Reading a nanobody interface on a Microbacterium phosphatase

The target is a phosphotyrosine protein phosphatase from Microbacterium: MPPLHVLFVCSRNRLRSPTAEAVFRDWPGIEVASVGLKPDAEEVATPEDIAWADLILVMEPTHKRELSRRFVPQLRDTRVVVLGIPNDYGFMDADLVERLRRVVPRHLP

The starting binder is a nanobody (VHH): QVQLVESGGGLVQAGDSLRLSCAASGLTLSTYLVGWFRQAPGREREFVASILSSGRAFYGTDSVKGRFAISRDNAKNTMYLQMNSLKPEDTAVYYCAALDVSLGSPPKQYWGQGTQVTVSS

Modelled complex:
């Protein structure tokens, strides 16, 4: 079975989405990546990234609205889920890891 | 038994370069979320750089990006921070850190003892 492609999205791809990528890297049956929506993001989202994804997990509702506005052709059948993870965490924050473990798995196969 | 040991710090002049090393034992760096932090006197510890298992690097601020480069040598179980064009503002104790993100375990942070970097004008 080919893996499900899961894309994590936040604004700058410097904290929340890379942490999510790291936590779920070894989840069975998926392939993970992360991007940011701002022009100064570490990895700026491209139409190719959006088209690659089978499932997109965004941190906040604003991210879903921005994706929907910018990537209409690529998002045709792609499921976009808002995780509701605010920008309140530092890097290497164990609380962020625990929150990700609580909210992400119910969306994965 | 987990141990992270930083080395390579020192006193340098503005504009110089340094390369920090973080040698790990008791854990495999490539399976952890790993990175560098720094703390200047009277300031909170701040994130400097991290590298994912994929080899992707990311940086805490734009002023660090472009001057610092993080890398990892998996065969030596060692993480590096190349610091170029050093400024007095980079003066800090630099720490390497690792976070166990494996599913099924409580997340646990591991920290090195720190290595001092002092940049004079």
């Amino acid at each position: 079975m080919p893996p499900l492609h899961v894309l994590f999205v936040c604004s700058r791809n410097r904290l929340r989405s890379p942490t999510a990528e790291a936590v779920f890297r070894d989840w069975p049956g998926i392939e993970v990546a992360s991007v940011g929506l701002k022009p100064d993001a570490e990895e700026v989202a491209t139409p190719e990234d959006i088209a690659w994804a089978d499932l997109i997990l965004v941190m906040e509702p604003t991210h879903k609205r921005e994706l929907s506005r910018r990537f209409v052709p690529q998002l045709r059948d792609t499921r976009v889920v808002v995780l509701g993870i605010p920008n309140d965490y530092g890097f290497m924050d164990a609380d962020l890891v625990e929150r990700l473990r609580r909210v992400v798995p119910r969306h994965l196969p | 038994q987990v141990q992270l040991v930083e080395s390579g710090g020192g006193l340098v002049q503005a504009g110089d370069s340094l390369r920090l090393s973080c040698a790990a034992s008791g854990l495999t760096l490539s399976t952890y979320l790993v990175g560098w932090f720094r703390q200047a006197p009277g300031r909170e510890r701040e994130f400097v750089a991290s590298i994912l298992s994929s080899g992707r690097a990311f940086y805490g601020t734009d002023s660090v990006k472009g001057r610092f480069a993080i890398s990892r040598d998996n065969a030596k179980n060692t993480m590096y921070l190349q610091m170029n064009s050093l400024k007095p503002e980079d003066t800090a104790v630099y720490y390497c850190a690792a976070l166990d993100v494996s599913l099924g375990s409580p997340p646990k942070q591991y920290w090195g003892q720190g290595t001092q970097v002092t940049v004079s004008s």

Residues are numbered sequentially along each chain, not by an antibody scheme. All structures and binding changes here are computed, not measured.

The site includes a helical stretch of the target from P18 to V23, charged loop residues such as R14, R25 and E42, an exposed hydrophobic pair at F91 and M92, and a helix carrying V97 and R101. The binder's CDR2 lies against target R14, P18, E21 and E42. Its CDR1 residue L33 and framework residues F37 and F47 cover the hydrophobic patch, while CDR3 reaches from target M92 to R101. Each mutant is made from and compared with the reference, the best design so far, which is initially the starting binder.

Does S53W+R56K help or hurt? Neither, according to the prediction. In CDR2, tryptophan gives up the serine's hydrogen bond to target R25 but lies against target E21, A22 and R25. Lysine keeps the salt bridge to target E21 and hydrogen bonding to S34, losing the bond to N13. Retaining the positive charge may be what makes this substitution tolerable.

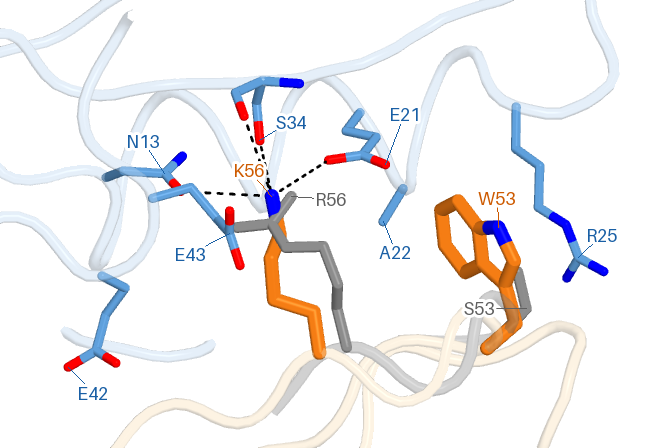
R56K and S53W near target N13, E21, A22, R25 and S34, with old side chains gray, new ones orange and target residues blue. Dashes in these pictures mark polar contacts in a single prediction; the discussion ignores those that don't recur across predictions.

Would you expect P106E to help this binder engage the target? No, modelled engagement seems unaffected. This CDR3 proline only grazes target E98 and R101. Glutamate could in principle pair with the arginine, but it merely brushes it and forms no salt bridge.

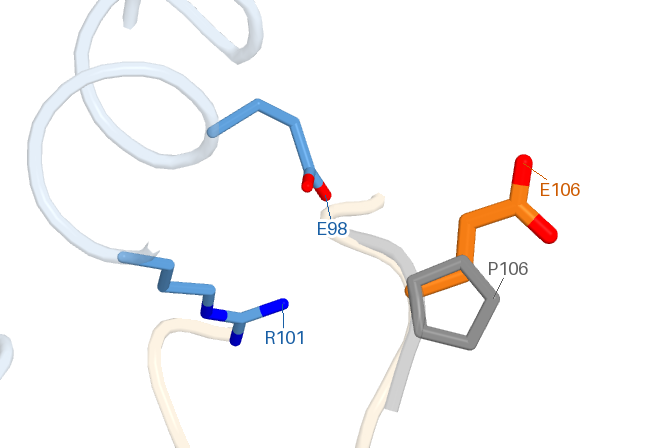
P106E beside target E98 and R101.

Is binding to the target diminished in the L52K+P107G variant? Yes, predicted binding is greatly diminished. In the reference, CDR2's L52 rests on target P18 and E21, and CDR3's P107 on target A94, V97, E98 and R101. The mutant cannot be placed reliably, so its contacts are unknown. Putting a charge at one packing site and removing the rigid ring from another could each be costly.

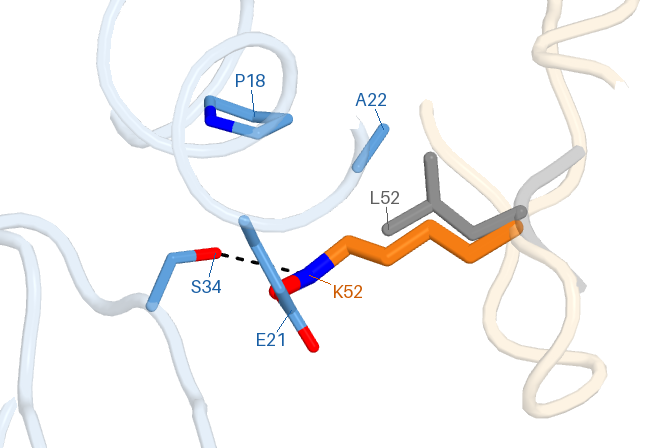
L52K near target P18, E21, A22 and S34.

Is the L33M+L99A variant worth pursuing for binding? No, it is predicted to bind worse. Methionine keeps the contacts with target F91 and M92 and also reaches T19 and A22. In CDR3, alanine still touches target M92 but offers less surface. Binder L103 gains contact with target R101, while binder P107 loses target A94. Touching more residues need not mean fitting better, though either mutation could be responsible.

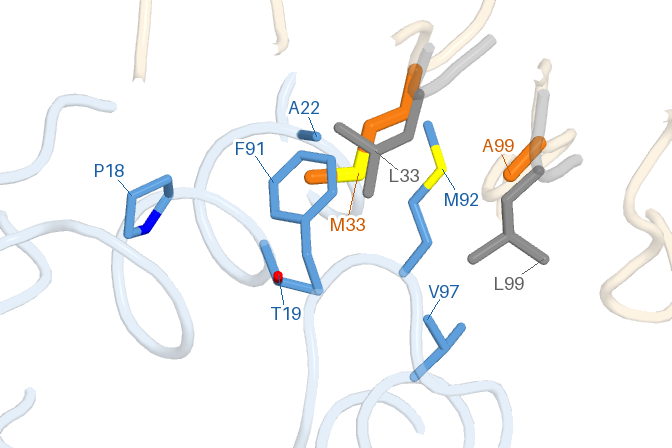
L33M and L99A around target T19, A22, F91 and M92.

How does S53G+Y59M look for binding? Unremarkable, with predicted binding unchanged. Glycine hydrogen-bonds to target R25 through its backbone, so the serine side chain appears dispensable. Also in CDR2, Y59 only skims target R14 and E42, and methionine skims just E42.

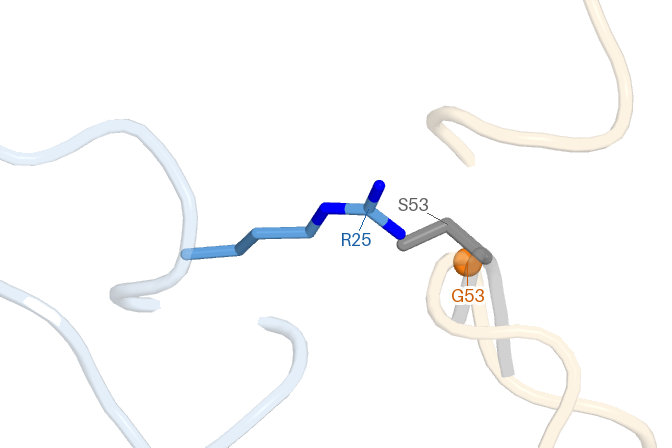
S53G next to target R25.

Does F58W help or hurt? It hurts predicted binding. This CDR2 phenylalanine sits against target R14, P18 and E42. Tryptophan keeps all three and adds a hydrogen bond to the R14 backbone, so the contacts alone do not explain the loss. The larger ring may suit the space less well.

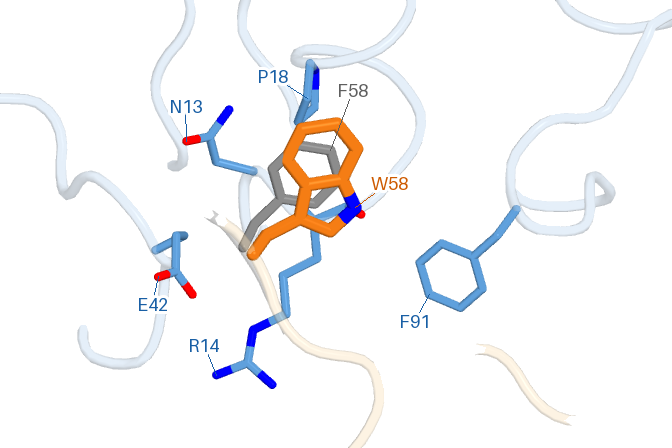
F58W among target R14, P18, E42 and F91.

Would you expect R56Y+S105Y to help this binder engage the target? No, it should severely hinder engagement, and the model finds no trustworthy arrangement. Tyrosine cannot reproduce the salt bridge from binder R56 to target E21, which lysine preserved. The other tyrosine adds bulk where the CDR3 backbone bonds to target R101. Either could cause the loss.

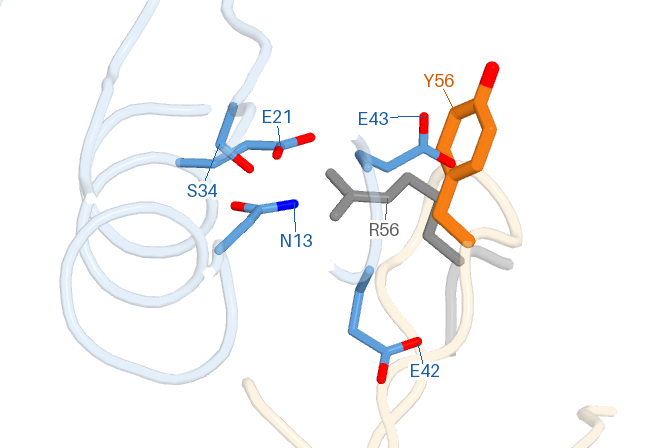
R56Y near target N13, E21, S34 and E43.

Is binding to the target diminished in the V101I+Q109S variant? No, it is predicted to be undiminished. In CDR3, isoleucine keeps the valine's contacts with target A22 and V23 and its backbone bond to target R101, and extends to target V97. Serine loses the glutamine's hydrogen bond to the target M92 backbone. A gain and a loss may cancel, or both may be minor.

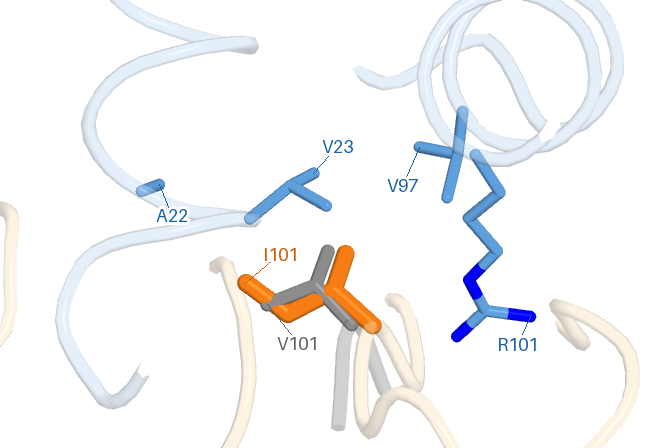
V101I with target A22, V23, V97 and R101.

Is the T31D+P106K variant worth pursuing for binding? Not for binding, which is computed to be about the same. In CDR1, aspartate turns a glancing contact with target R25 into a salt bridge, but exposed ion pairs often gain little because water competes for them. Lysine at 106, like proline, hardly reaches target E98 and R101.

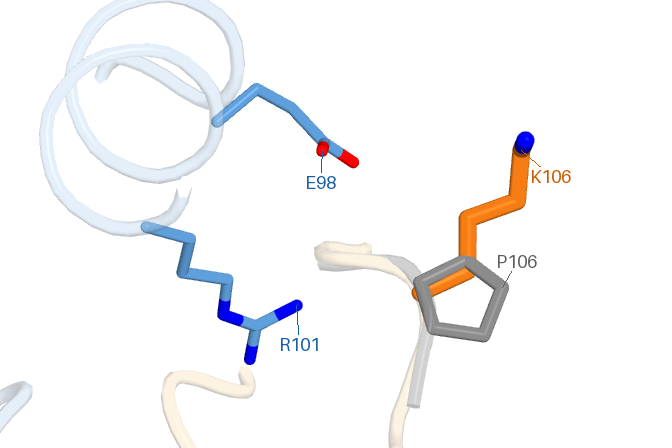
P106K beside target E98 and R101.

How does S53R+L99F look for binding? Very poor; predicted binding deteriorates sharply, with no dependable pose. Position 53 has accepted both tryptophan and glycine, so size is an unlikely problem there, but arginine would bring a like charge toward target R25. Phenylalanine at 99 might instead crowd target M92. The pair cannot separate these explanations.

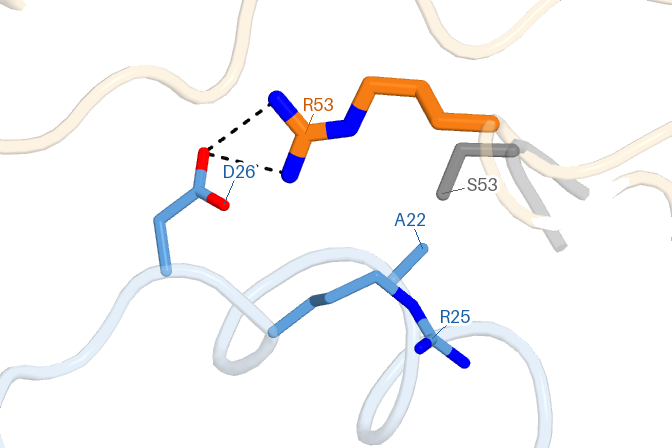
S53R near target A22, R25 and D26.

Does Y59H+V101I help or hurt? It helps in the prediction, and this mutant becomes the reference. Where tyrosine made only passing contact, histidine hydrogen-bonds to target E42, and its backbone bonds to target R14 and E42. The binder's framework K65 gains packing and a hydrogen bond with target E42, while isoleucine again reaches target V97. The new polar network is a plausible cause, but neither mutation is tested alone.

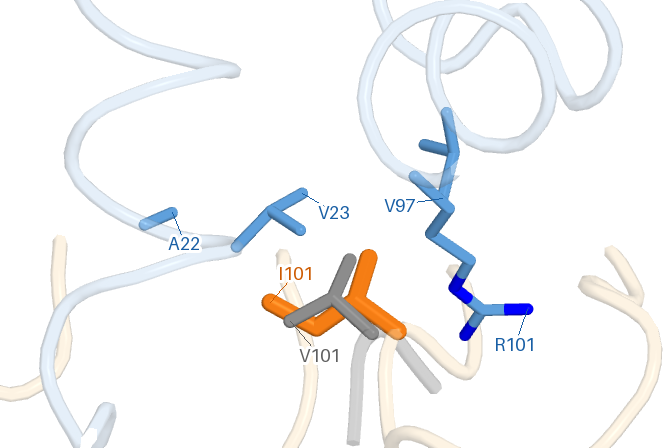
V101I against target A22, V23, V97 and R101.

Would you expect I101L to help this binder engage the target? No, predicted engagement barely moves. Leucine meets the same target A22, V23 and V97 and keeps the backbone bond to target R101, although binder P107 loses contact with that arginine. This nonpolar patch seems indifferent to branching. The reference keeps isoleucine.

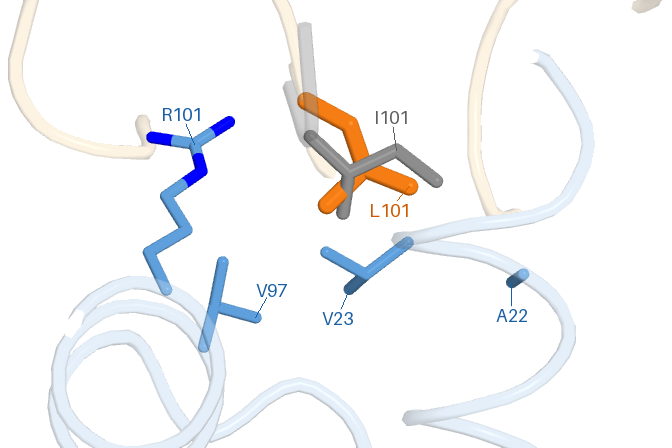
I101L against target A22, V23, V97 and R101.

Is binding to the target diminished in the L99Q+L103P variant? No; predicted binding is enhanced, and both mutations enter the reference. Glutamine still lies against target M92, and its amide adds a hydrogen bond to that residue's backbone. Proline abandons the leucine's contact with target W27 and only grazes target R101, but may stiffen CDR3. Some contacts lapse: binder H59 with target R14, binder I101 with target V97, and binder P107 with target R101. The new bond, a firmer loop or both may outweigh these losses.

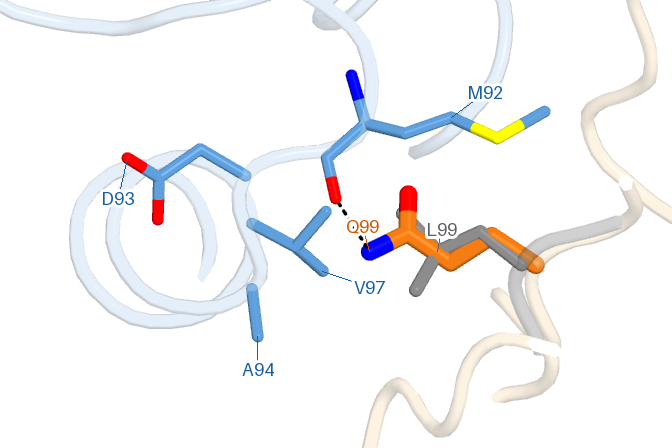
L99Q near target M92, D93, A94 and V97.

Is the F58Y variant worth pursuing for binding? No, it is predicted to bind far worse. Both rings touch target R14, P18, E42 and F91, so the contacts offer no explanation. The hydroxyl may be crowded, or buried without a partner. Together with F58W, this suggests a space closely matched to phenylalanine.

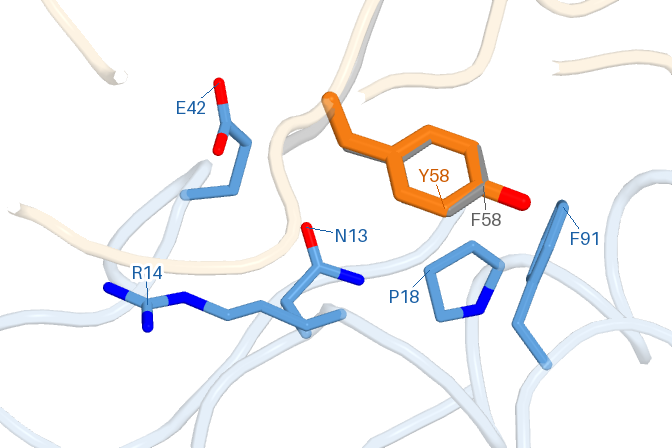
F58Y among target R14, P18, E42 and F91.

How does A57P look for binding? Promising: predicted binding improves, and the proline joins the reference. Both alanine and proline scarcely touch target E42. Nearby, binder L52 regains contact with target P18, while binder K65 loses its bond to the target E42 backbone. The benefit is probably indirect, with proline restraining CDR2 between the contact residues R56 and F58.

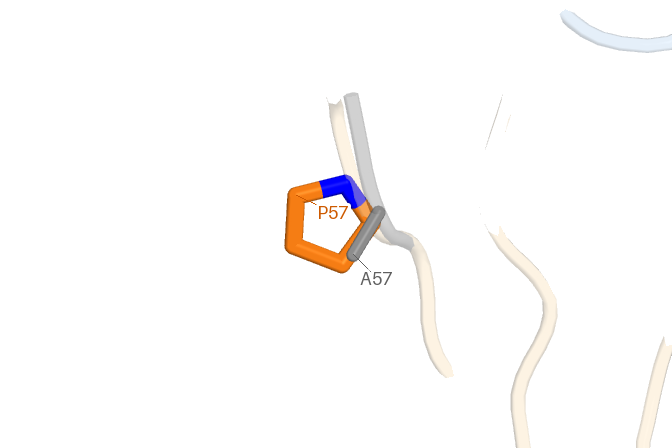
A57P, with no target residue close enough to be drawn.

Does L33S+F58Y help or hurt? It hurts badly in the model, which cannot settle on a complex. F58Y was already very damaging alone, and serine removes the leucine's nonpolar surface from target F91. How much the serine adds to the loss is unknown.

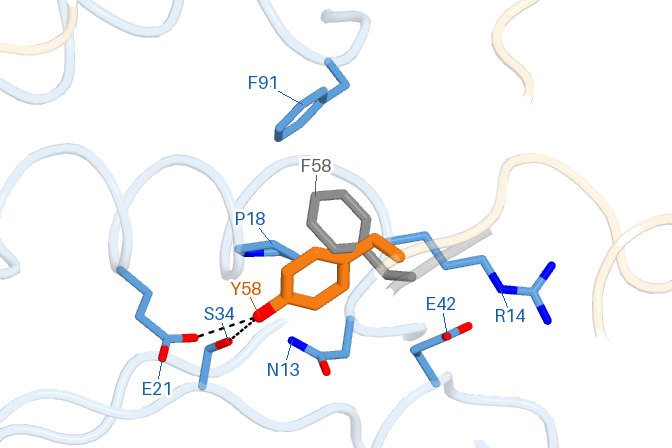
F58Y near target R14, P18, E42 and F91.

Would you expect L33M+Q99A to help this binder engage the target? No, it should strongly hinder engagement. Methionine keeps target F91 and adds T19, while alanine touches target M92 but cannot make the glutamine's hydrogen bond. Binder L52 loses target P18, and binder K65 regains the target E42 backbone. The same two residues fared poorly earlier, and the steeper drop may reflect the lost hydrogen bond, though they are never tested apart.

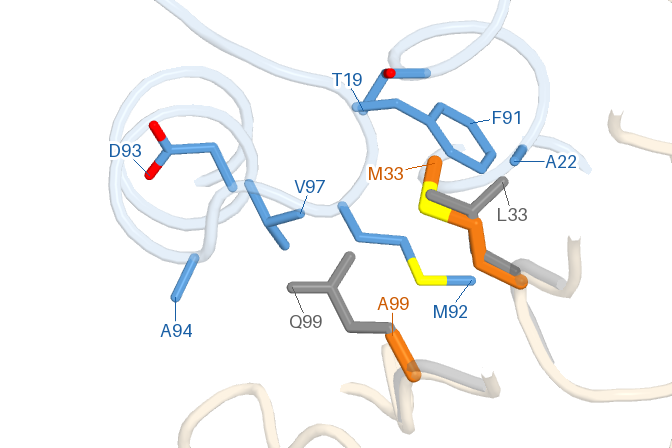
L33M and Q99A around target T19, F91 and M92.

Is binding to the target diminished in the L33Y+A98F variant? Yes, predicted binding is much diminished. Tyrosine touches target A22 instead of F91, and phenylalanine in CDR3, like the alanine, hardly meets target M92. Binder F58 loses target R14 and F91, and binder L52 loses target P18, despite added backbone bonds from binder R56 to target S34 and binder K65 to target E42. The extra bulk may unseat the packed centre of the interface.

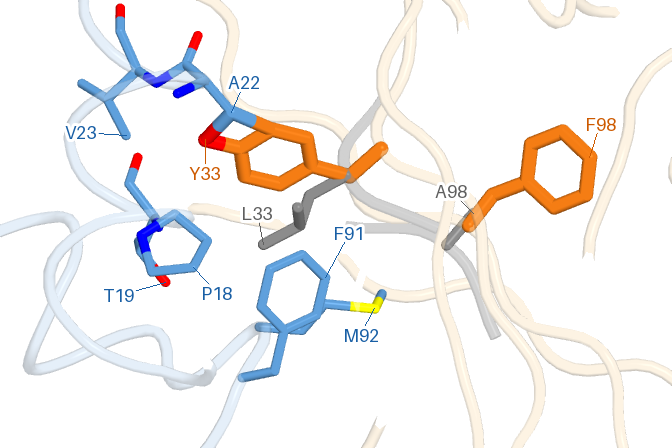
L33Y and A98F around target A22, F91 and M92.

The best design carries A57P+Y59H+L99Q+V101I+L103P. It has a confidently modelled interface and is predicted to bind far better than the start.

Its sequence is: QVQLVESGGGLVQAGDSLRLSCAASGLTLSTYLVGWFRQAPGREREFVASILSSGRPFHGTDSVKGRFAISRDNAKNTMYLQMNSLKPEDTAVYYCAAQDISPGSPPKQYWGQGTQVTVSS

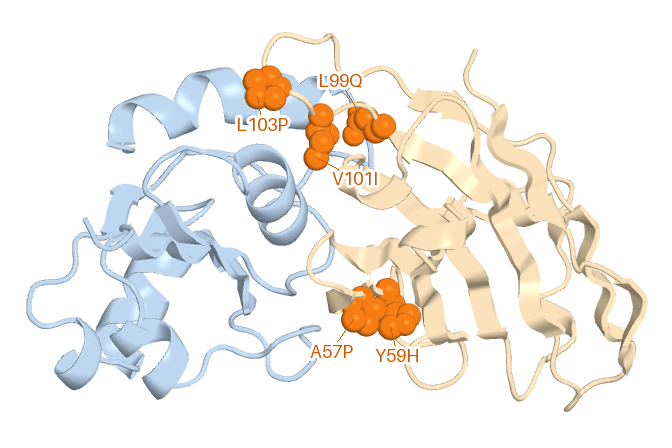
The final complex, with the target pale blue, the binder pale orange and side chains that differ from the start as orange spheres.

Against this target, the predictions favor a closely fitted hydrophobic centre. Binder L33, F37, F47 and F58 gather around target F91, with binder L52 on target P18. The clearest requirement is phenylalanine at 58, where tryptophan and tyrosine each lose ground alone. Leucine is the safest choice at 33, although it is only ever changed alongside another residue.

Around that centre, the predictions favor a positive side chain at binder 56 for target E21, histidine at 59 for target E42, and glutamine at 99 for the target M92 backbone. They also favor an aliphatic residue at binder 101 for target A22 and V23, CDR3 backbone bonds to target R101, and P107 on the helix that bears it. Proline at 57 appears to help by shaping its loop, and proline at 103 may do likewise. Binder positions 31 and 106 accept the charged residues tried without apparent gain. The changes to avoid, with the caution that all come from paired mutations, are positive charge at 52 or 53, alanine at 99, glycine at 107, and aromatic bulk at 33, 56, 98, 99 or 105.